Nanobody substitutions at a mixed aromatic and charged site on RlpA

This site on RlpA, an endolytic peptidoglycan transglycosylase from Gammaproteobacteria, mixes aromatic rings with charged side chains and exposed backbone. A binder has to cover the nonpolar surface while leaving the polar groups either a partner or access to water. The binder here is a 120-residue nanobody. All structures and outcomes below come from computer prediction, and none from an assay.

Target sequence: MNNNRLSFLPAFGLFAFLLSGCANNSRYADKYDSAPTRPPTLLEQQDPEVTNDPIGRGNLPYEVFGKSYTPMTERKPFSQKGTASWYGKKFHGHLTSNGEIYNMFGMSAAHKTLPLPSYVKVTNLANNKTAVVRVNDRGPFHGDRIIDLSYAAAFKLGVYDTGTARVKVELIIPDQEPYIPEQSLYQVALHGFSDEGSANESLKGLTLMLNQDAKVLAKDNTHKVVFGPFKQKNDANELLQKIKEFGYESVAIESVLAP

Starting nanobody: QVQLQESGGGLVQPGGSLRLSCAASGSFFRALVAGWYRQAPGKQREQVATIEGGGYTDYADSVKGRFTISRDNAKNTVYLQMNSLKPEDTAVYYCNALLNLRNLDLQASWGQGTQVTVSS

In silico complex, binder last:
Amino acid sequence: MNNNRLSFLPAFGLFAFLLSGCANNSRYADKYDSAPTRPPTLLEQQDPEVTNDPIGRGNLPYEVFGKSYTPMTERKPFSQKGTASWYGKKFHGHLTSNGEIYNMFGMSAAHKTLPLPSYVKVTNLANNKTAVVRVNDRGPFHGDRIIDLSYAAAFKLGVYDTGTARVKVELIIPDQEPYIPEQSLYQVALHGFSDEGSANESLKGLTLMLNQDAKVLAKDNTHKVVFGPFKQKNDANELLQKIKEFGYESVAIESVLAP
Amino acid sequence: QVQLQESGGGLVQPGGSLRLSCAASGSFFRALVAGWYRQAPGKQREQVATIEGGGYTDYADSVKGRFTISRDNAKNTVYLQMNSLKPEDTAVYYCNALLNLRNLDLQASWGQGTQVTVSS
Repeated sequence: MNNNRLSFLPAFGLFAFLLSGCANNSRYADKYDSAPTRPPTLLEQQDPEVTNDPIGRGNLPYEVFGKSYTPMTERKPFSQKGTASWYGKKFHGHLTSNGEIYNMFGMSAAHKTLPLPSYVKVTNLANNKTAVVRVNDRGPFHGDRIIDLSYAAAFKLGVYDTGTARVKVELIIPDQEPYIPEQSLYQVALHGFSDEGSANESLKGLTLMLNQDAKVLAKDNTHKVVFGPFKQKNDANELLQKIKEFGYESVAIESVLAP
Repeated sequence: QVQLQESGGGLVQPGGSLRLSCAASGSFFRALVAGWYRQAPGKQREQVATIEGGGYTDYADSVKGRFTISRDNAKNTVYLQMNSLKPEDTAVYYCNALLNLRNLDLQASWGQGTQVTVSS
């Protein structure tokens, strides 16, 4: 018997422990683990492939602190000099303005008015190092800073060491055919509910345990609880595994189009 | 729609303290930048303090050293601690934030304002 079966009796006791551990660790780890634990690898510092993505969400005009910003509606020649900074690890794993997920080891940046997404060549004017970054976020909004770099981009450009640097930012105009993915986001769907009441009870419990927003969707007398959307499949997969650890088996990642 | 709700205003004697709160509710996933503005009768609205998601802050010269802006990302709340209040701090205080809505649009929102009165 005894020990192996008893060790895995399970689902009840293990479910409770896993639930507590996952929620608390994830929240506090993000709060207190803001510094990078390692430098980016050489592979992580490679310039990304430039793609001709459609200009997506996060590109409507906006106003902040009494100043209006009108993002560009098309990619055209653009060059700008100014101060670059970089933004930190505490945003790792959180959505950017265009719905992507900030990865501090990826080559990305924030800009006030360039189309999202876009690619720019950034040159550090003090050391002549260059990098290509994907602009997928909005900011910075203080001082004379023109671009906030990811950790990996700042490291490659020598901006991490100095904190800030004077840079030249040049928009890359892609010459390929437009890339229009039929799938652009991912969601985690928990299936198997025959009525809305049971789906809503599971939503309430899971939302609390996972600290994630969810909704119930209905079709053809069935119901599902949906989490997301997520830009990266890996983030959806991490949530899926947590839900499976809670004892739910009818859970899957689904591809959805951006709204 | 996202709504901003200020609280913590009131009547206070000179030299006193107040703490303003601005809580955001509705369908959004983060505030990119937030801040406090104030408007005294007959005057233009002026920036008091602002804070970016990365922690960068900016203060009007008239409040430096007396006011402190902070944010609690978990509660989606921005605070303004106001110490050593003076009669010239009397104004309606407005919260403003640039929010990323869950449909990915950016929306600037203003609160309705909270009155701060500093008098004997």

Numbering is sequential along each chain and follows no antibody scheme. Residues belong to the nanobody unless marked as the target's.

In the starting model, CDR1 lies against target L95, D137 and F141, CDR2 meets target H142 and R145, and CDR3 covers target R57, Y62 and V64. Each design is made from, and compared with, the best one so far, called the parent sequence.

1. T50Y/L104Q changes a CDR2 threonine that touches target F65 and hydrogen-bonds to target H142, and a CDR3 leucine resting on target R57 and G99. Predicted binding is reduced, and the parent sequence stays. The design cannot be placed reliably on the target. Tyrosine may be too large for the threonine's space, or glutamine too polar to replace the leucine.

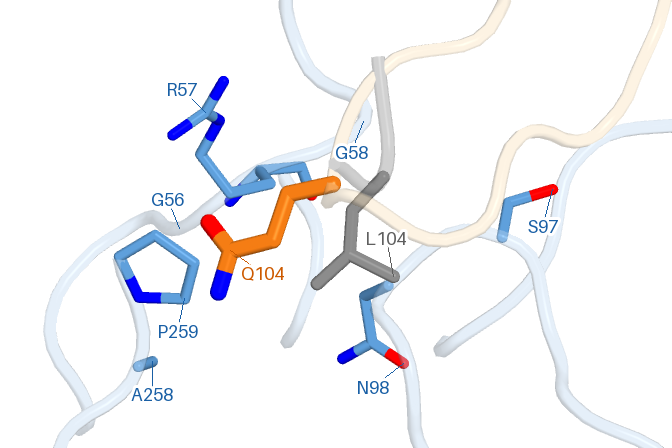
L104Q overlaid on the parent pose near target R57, G58 and S97, with the old side chain gray, the new one orange and target residues blue. In every panel, a dashed line is a polar contact in that particular model; only those that persist from model to model count as bonds in the text.

2. In F29H/L104F, the CDR1 phenylalanine lying on target L95 becomes histidine, and the leucine on target R57 and G99 becomes phenylalanine. The design scores far above the parent sequence and replaces it. In a shifted pose, H29 still meets target L95, while F104 spans target R57, G99 and now L95. A broad ring plausibly suits the flat arginine group and exposed glycine backbone, although this pair does not separate the two substitutions.

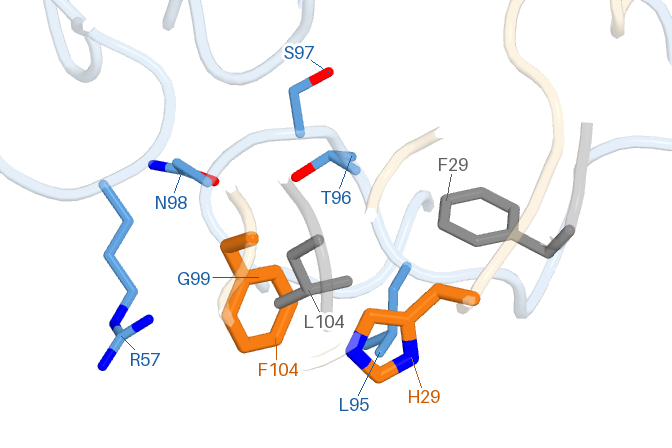
F29H and L104F with target R57, L95, S97 and G99.

3. R30K/N103I alters two polar contacts. R30 in CDR1 leans on target F91, hydrogen-bonds to the backbone of target L95 and forms a salt bridge with target D137; the backbone of N103 in CDR3 bonds to target R57. The predicted effect is strongly negative, and neither substitution is kept. No dependable pose emerges. Lysine keeps the charge but may fit this polar spot poorly, and branched isoleucine could distort CDR3.

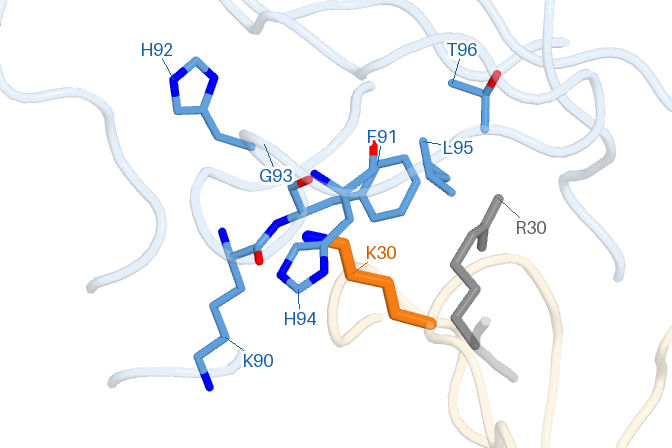
R30K overlaid on the parent pose, with target F91, H94 and L95.

4. L32M/N103W replaces the CDR1 leucine seated on target R138 and F141, along with the asparagine whose backbone meets target R57. The pair is predicted to weaken binding greatly and is dropped. The model leaves the new contacts unresolved. Flexible methionine may fit less snugly than leucine, or the loop may lack room for tryptophan.

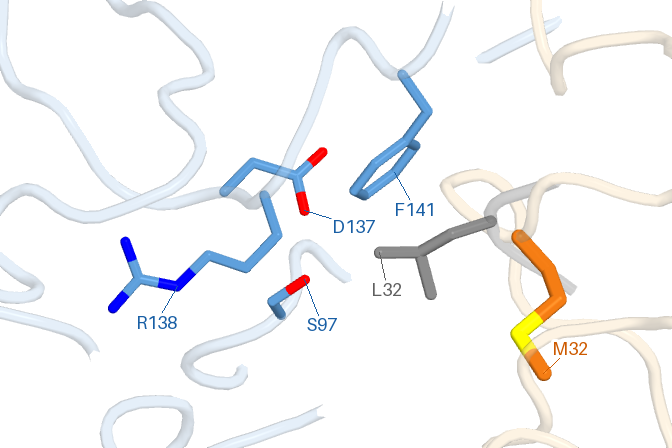
L32M overlaid on the parent pose, with target D137, R138 and F141.

5. G55L/N96V puts aliphatic side chains at a CDR2 glycine that grazes target D30 and a CDR3 asparagine that contacts target F65. This design scores far below the parent sequence, which stands. Its pose is too uncertain to interpret. Glycine may permit a turn that leucine strains, and valine lacks the hydrogen-bonding amide of asparagine.

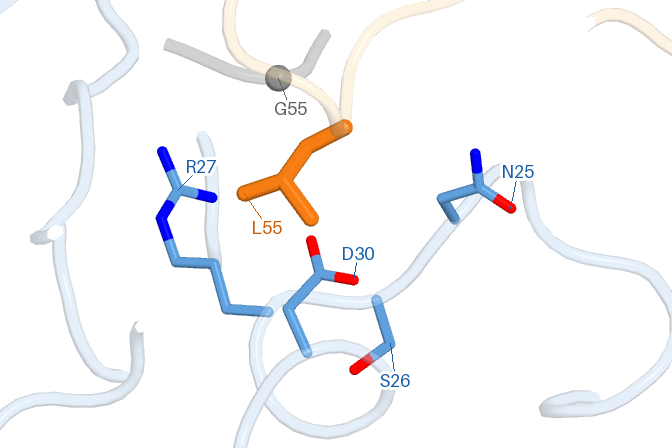
G55L with target N25, S26, R27 and D30.

6. R30N/F104W shortens the residue that reaches target F91, L95 and D137, and enlarges the ring on target R57, L95 and G99. Predicted binding is essentially unchanged, so the parent sequence is retained. The pose shifts, with N30 keeping only the backbone hydrogen bond to target L95 and W104 covering target R57, N98 and G99. Either the salt bridge is dispensable here or tryptophan offsets its loss.

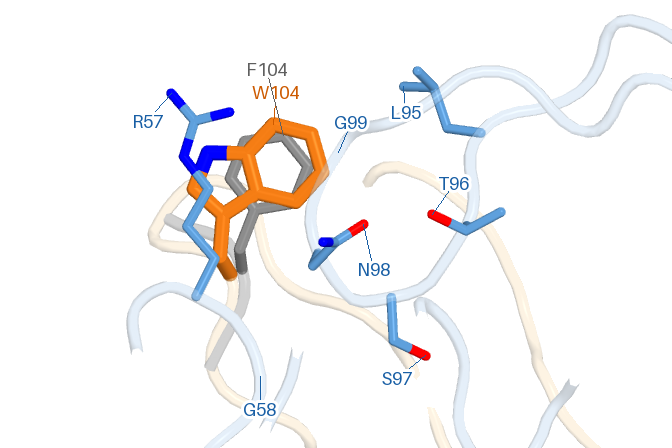
F104W with target R57, L95, N98 and G99.

7. V33I/L98T acts on the aromatic patch, where V33 in CDR1 touches target F65 and F141, and L98 in CDR3 sits among target Y62, V64 and F141. It is predicted to destabilize the complex severely and is discarded. No reliable arrangement of the two chains is found. Threonine probably serves this greasy surface poorly, and the extra carbon of isoleucine may crowd the rings.

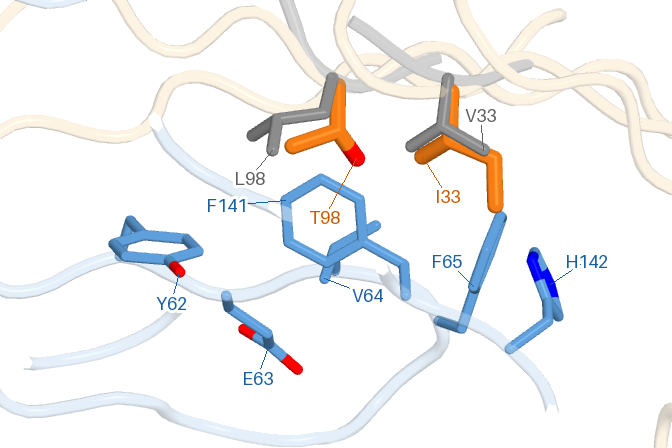
V33I and L98T overlaid on the parent pose, with target Y62, V64, F65 and F141.

8. L32V/E52N trims the leucine on target R138 and F141 and neutralizes a CDR2 glutamate. E52 touches target P140, hydrogen-bonds to target F141 and H142, and pairs with target R145, though it also lies near the like charge of target D148. Predicted binding is sharply reduced, and the parent sequence stays. With no trustworthy pose, one can only infer that the shorter side chains fall short of their partners or that the charge is missed.

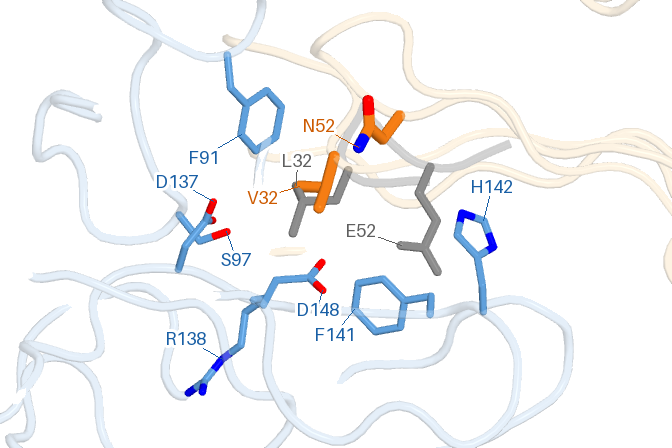
L32V and E52N with target R138, F141, H142 and D148.

9. H29F/A108I restores phenylalanine where histidine meets target L95, and enlarges a CDR3 alanine that just reaches target E63. The design scores about level with the parent sequence and is not adopted. F29 lies on target L95, and I108 only brushes target E63 and V64. As the pose shifts, R30 and N100 hydrogen-bond to target S97 and Y56 meets target H142, while F104 leaves target L95. Position 29 seems to accept either ring, which suggests, without proving, that F104 supplies most of the gain in design 2.

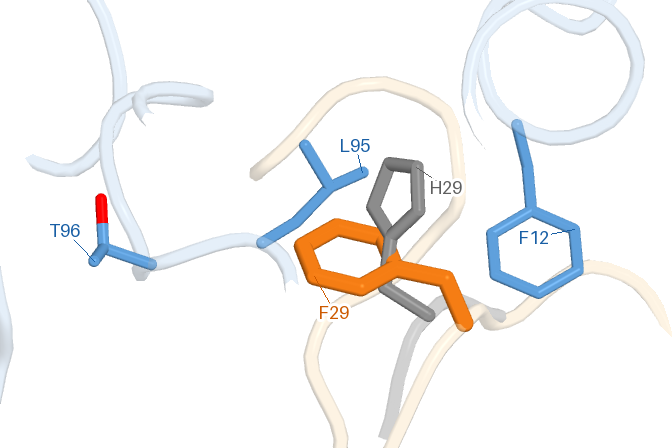
H29F with target F12, L95 and T96, the parent nanobody overlaid on the new pose.

10. N100L/A108S changes two CDR3 residues in marginal contact, N100 with target T96 and S97, and A108 with target E63. The predicted effect is positive, and both substitutions join the parent sequence. In the adjusted pose, L100 rests against target S97, S108 hydrogen-bonds to the backbone of target E63, and N96 gains a bond to the backbone of target F65. Turning loose approaches into definite contacts probably explains the gain, though the share of each substitution is unknown.

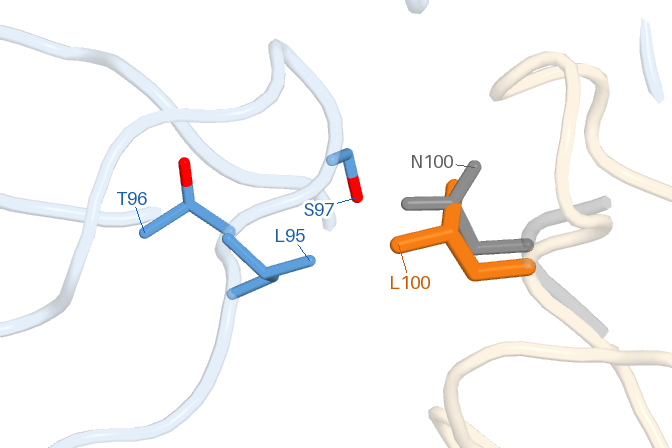
N100L with target L95, T96 and S97.

11. R30Y/F104L exchanges the arginine engaging target F91, L95 and D137 for tyrosine, and returns the ring on target R57, L95 and G99 to leucine. The design scores below the parent sequence and is set aside. Y30 keeps only the backbone bond to target L95, a residue that L104 does not reach. The shifted pose adds contacts from N103 and D105 to target R57 and from S108 to target E63, but separates E52 from target P140. The losses at positions 30 and 104 may outweigh these additions.

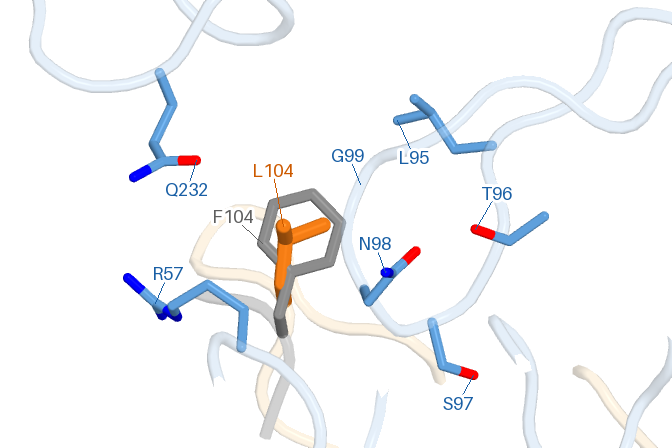
F104L with target R57, L95 and G99.

12. R30M/L98Y removes the charged group that bonds to target L95 and D137, and puts a ring in place of the leucine among target Y62, V64 and F141. Predicted binding is greatly reduced, so neither is carried forward. M30 merely skims target L95, and Y98 keeps target Y62 and V64 but loses F141. The nanobody moves, taking L32 off target R138 and F141 and framework Y37 off target F65. Tyrosine may wedge the aromatic patch open, compounding the loss of polar bonds at position 30.

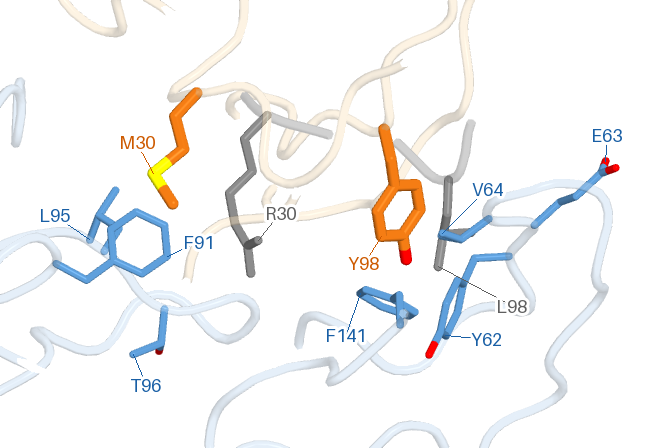
R30M and L98Y with target Y62, V64, F91, L95 and F141.

13. R30L/L106M replaces the same arginine, at target F91, L95 and D137, and a CDR3 leucine lying on target Y62 and R138. The pair is predicted to weaken binding, and the parent sequence remains. L30 touches target L95 without a hydrogen bond, while M106 keeps both partners and adds target G58. The pose shifts, L32 loses target R138 and F141, and S108 loses its bond to target E63. A nonpolar residue at position 30 may hold CDR1 in place less well, though methionine could also contribute.

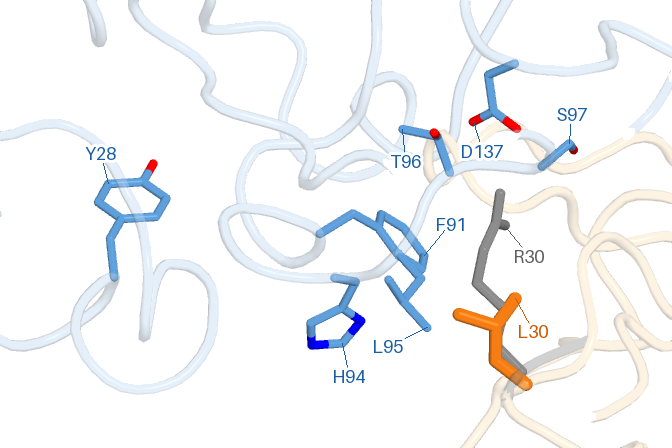
R30L with target F91, L95, S97 and D137.

14. R30H/A31K moves the positive charge along CDR1, from the arginine at target F91, L95 and D137 to a position with no steady contact. The predicted effect is negative, and the design is dropped. H30 contacts target F91 and H94 and hydrogen-bonds to target D137; K31 lies along target Y87 and F91 and forms a salt bridge with target D148. CDR2 gains packing on target F141 and H142, but H29 leaves target L95 and L32 leaves target R138 and F141. The new contacts appear to come at the price of displacing the rest of CDR1.

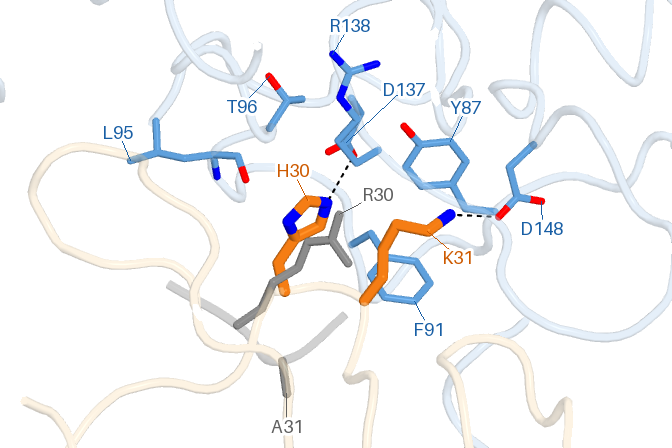
R30H and A31K with target Y87, F91, D137 and D148, the parent nanobody overlaid on the new pose.

15. R30G/S108R removes the side chain that meets target F91, L95 and D137, and lengthens the serine bonded to the backbone of target E63. The design scores far below the parent sequence and is not kept. Its contacts cannot be assigned with confidence. Glycine may loosen CDR1, and arginine is unlikely to reproduce the short hydrogen bond of serine.

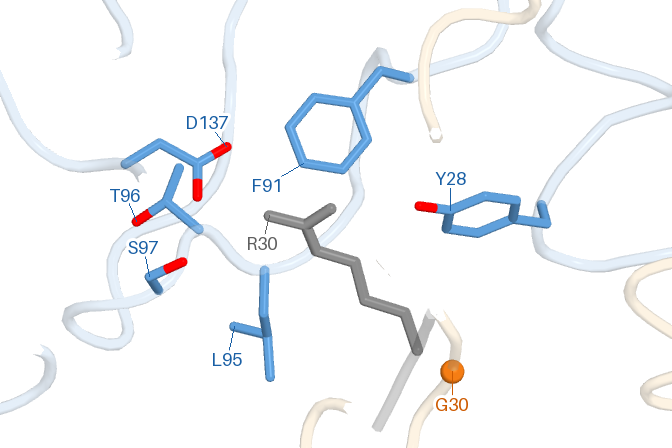
R30G overlaid on the parent pose, with target F91, L95 and D137.

16. Y56G/D105R removes a CDR2 ring in slight contact with target R145 and reverses the charge of a CDR3 residue that grazes target L60. Predicted binding is improved, and both substitutions are kept. In the shifted pose, R105 lies against target L60, G56 has no steady partner, and T50 stops packing against target H142 while keeping its hydrogen bond. The long aliphatic stem of arginine may supply useful packing; the contacts do not explain any benefit from glycine.

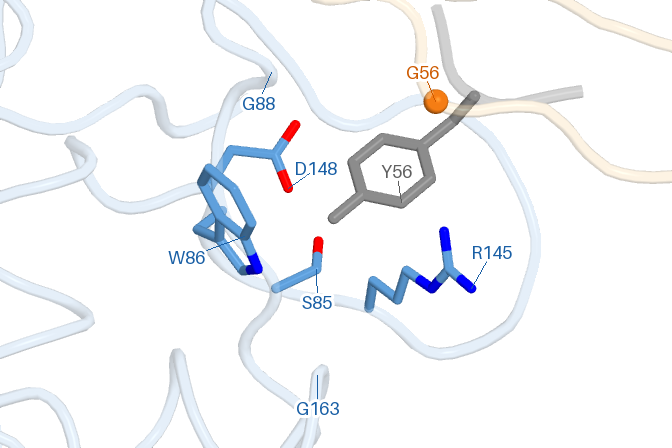
Y56G with target W86, R145 and D148.

Design 16 is the best overall. It carries F29H/Y56G/N100L/L104F/D105R/A108S, scores far above the starting nanobody and has a confidently predicted interface.

Final sequence: QVQLQESGGGLVQPGGSLRLSCAASGSFHRALVAGWYRQAPGKQREQVATIEGGGGTDYADSVKGRFTISRDNAKNTVYLQMNSLKPEDTAVYYCNALLLLRNFRLQSSWGQGTQVTVSS

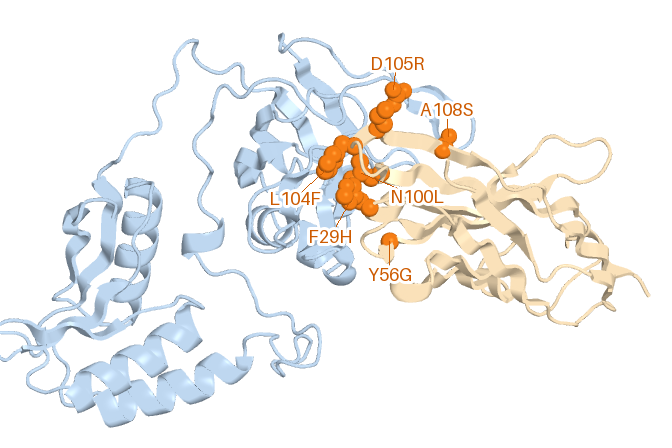
The final complex, with the target pale blue, the nanobody pale orange and side chains that differ from the start as orange spheres.

The predictions favor a binder that covers target Y62, V64, F65 and F141 with the aliphatic side chains of L32, V33, L98 and L106, supported by framework Y37 and W110. Around this core they favor polar partners: T50 and E52 at target H142, and the small N96 and S108 at the backbone of target F65 and E63. Position 30 is well served by arginine, which reaches target F91, L95 and D137 at once. Only asparagine, paired with W104, replaces it without a predicted loss.

At the rim, the predictions favor an aromatic ring at 104 over target R57 and G99, leucine at 100 against target S97, and arginine at 105 along target L60. Position 29 accepts histidine or phenylalanine, and 56 can do without a side chain. They disfavor reshaping the core at 32, 33 or 98, making position 30 nonpolar, placing bulky hydrophobic residues at 103, and adding contacts that draw L32 away from target R138 and F141. Because every design changes two residues, each of these single-position preferences is an inference.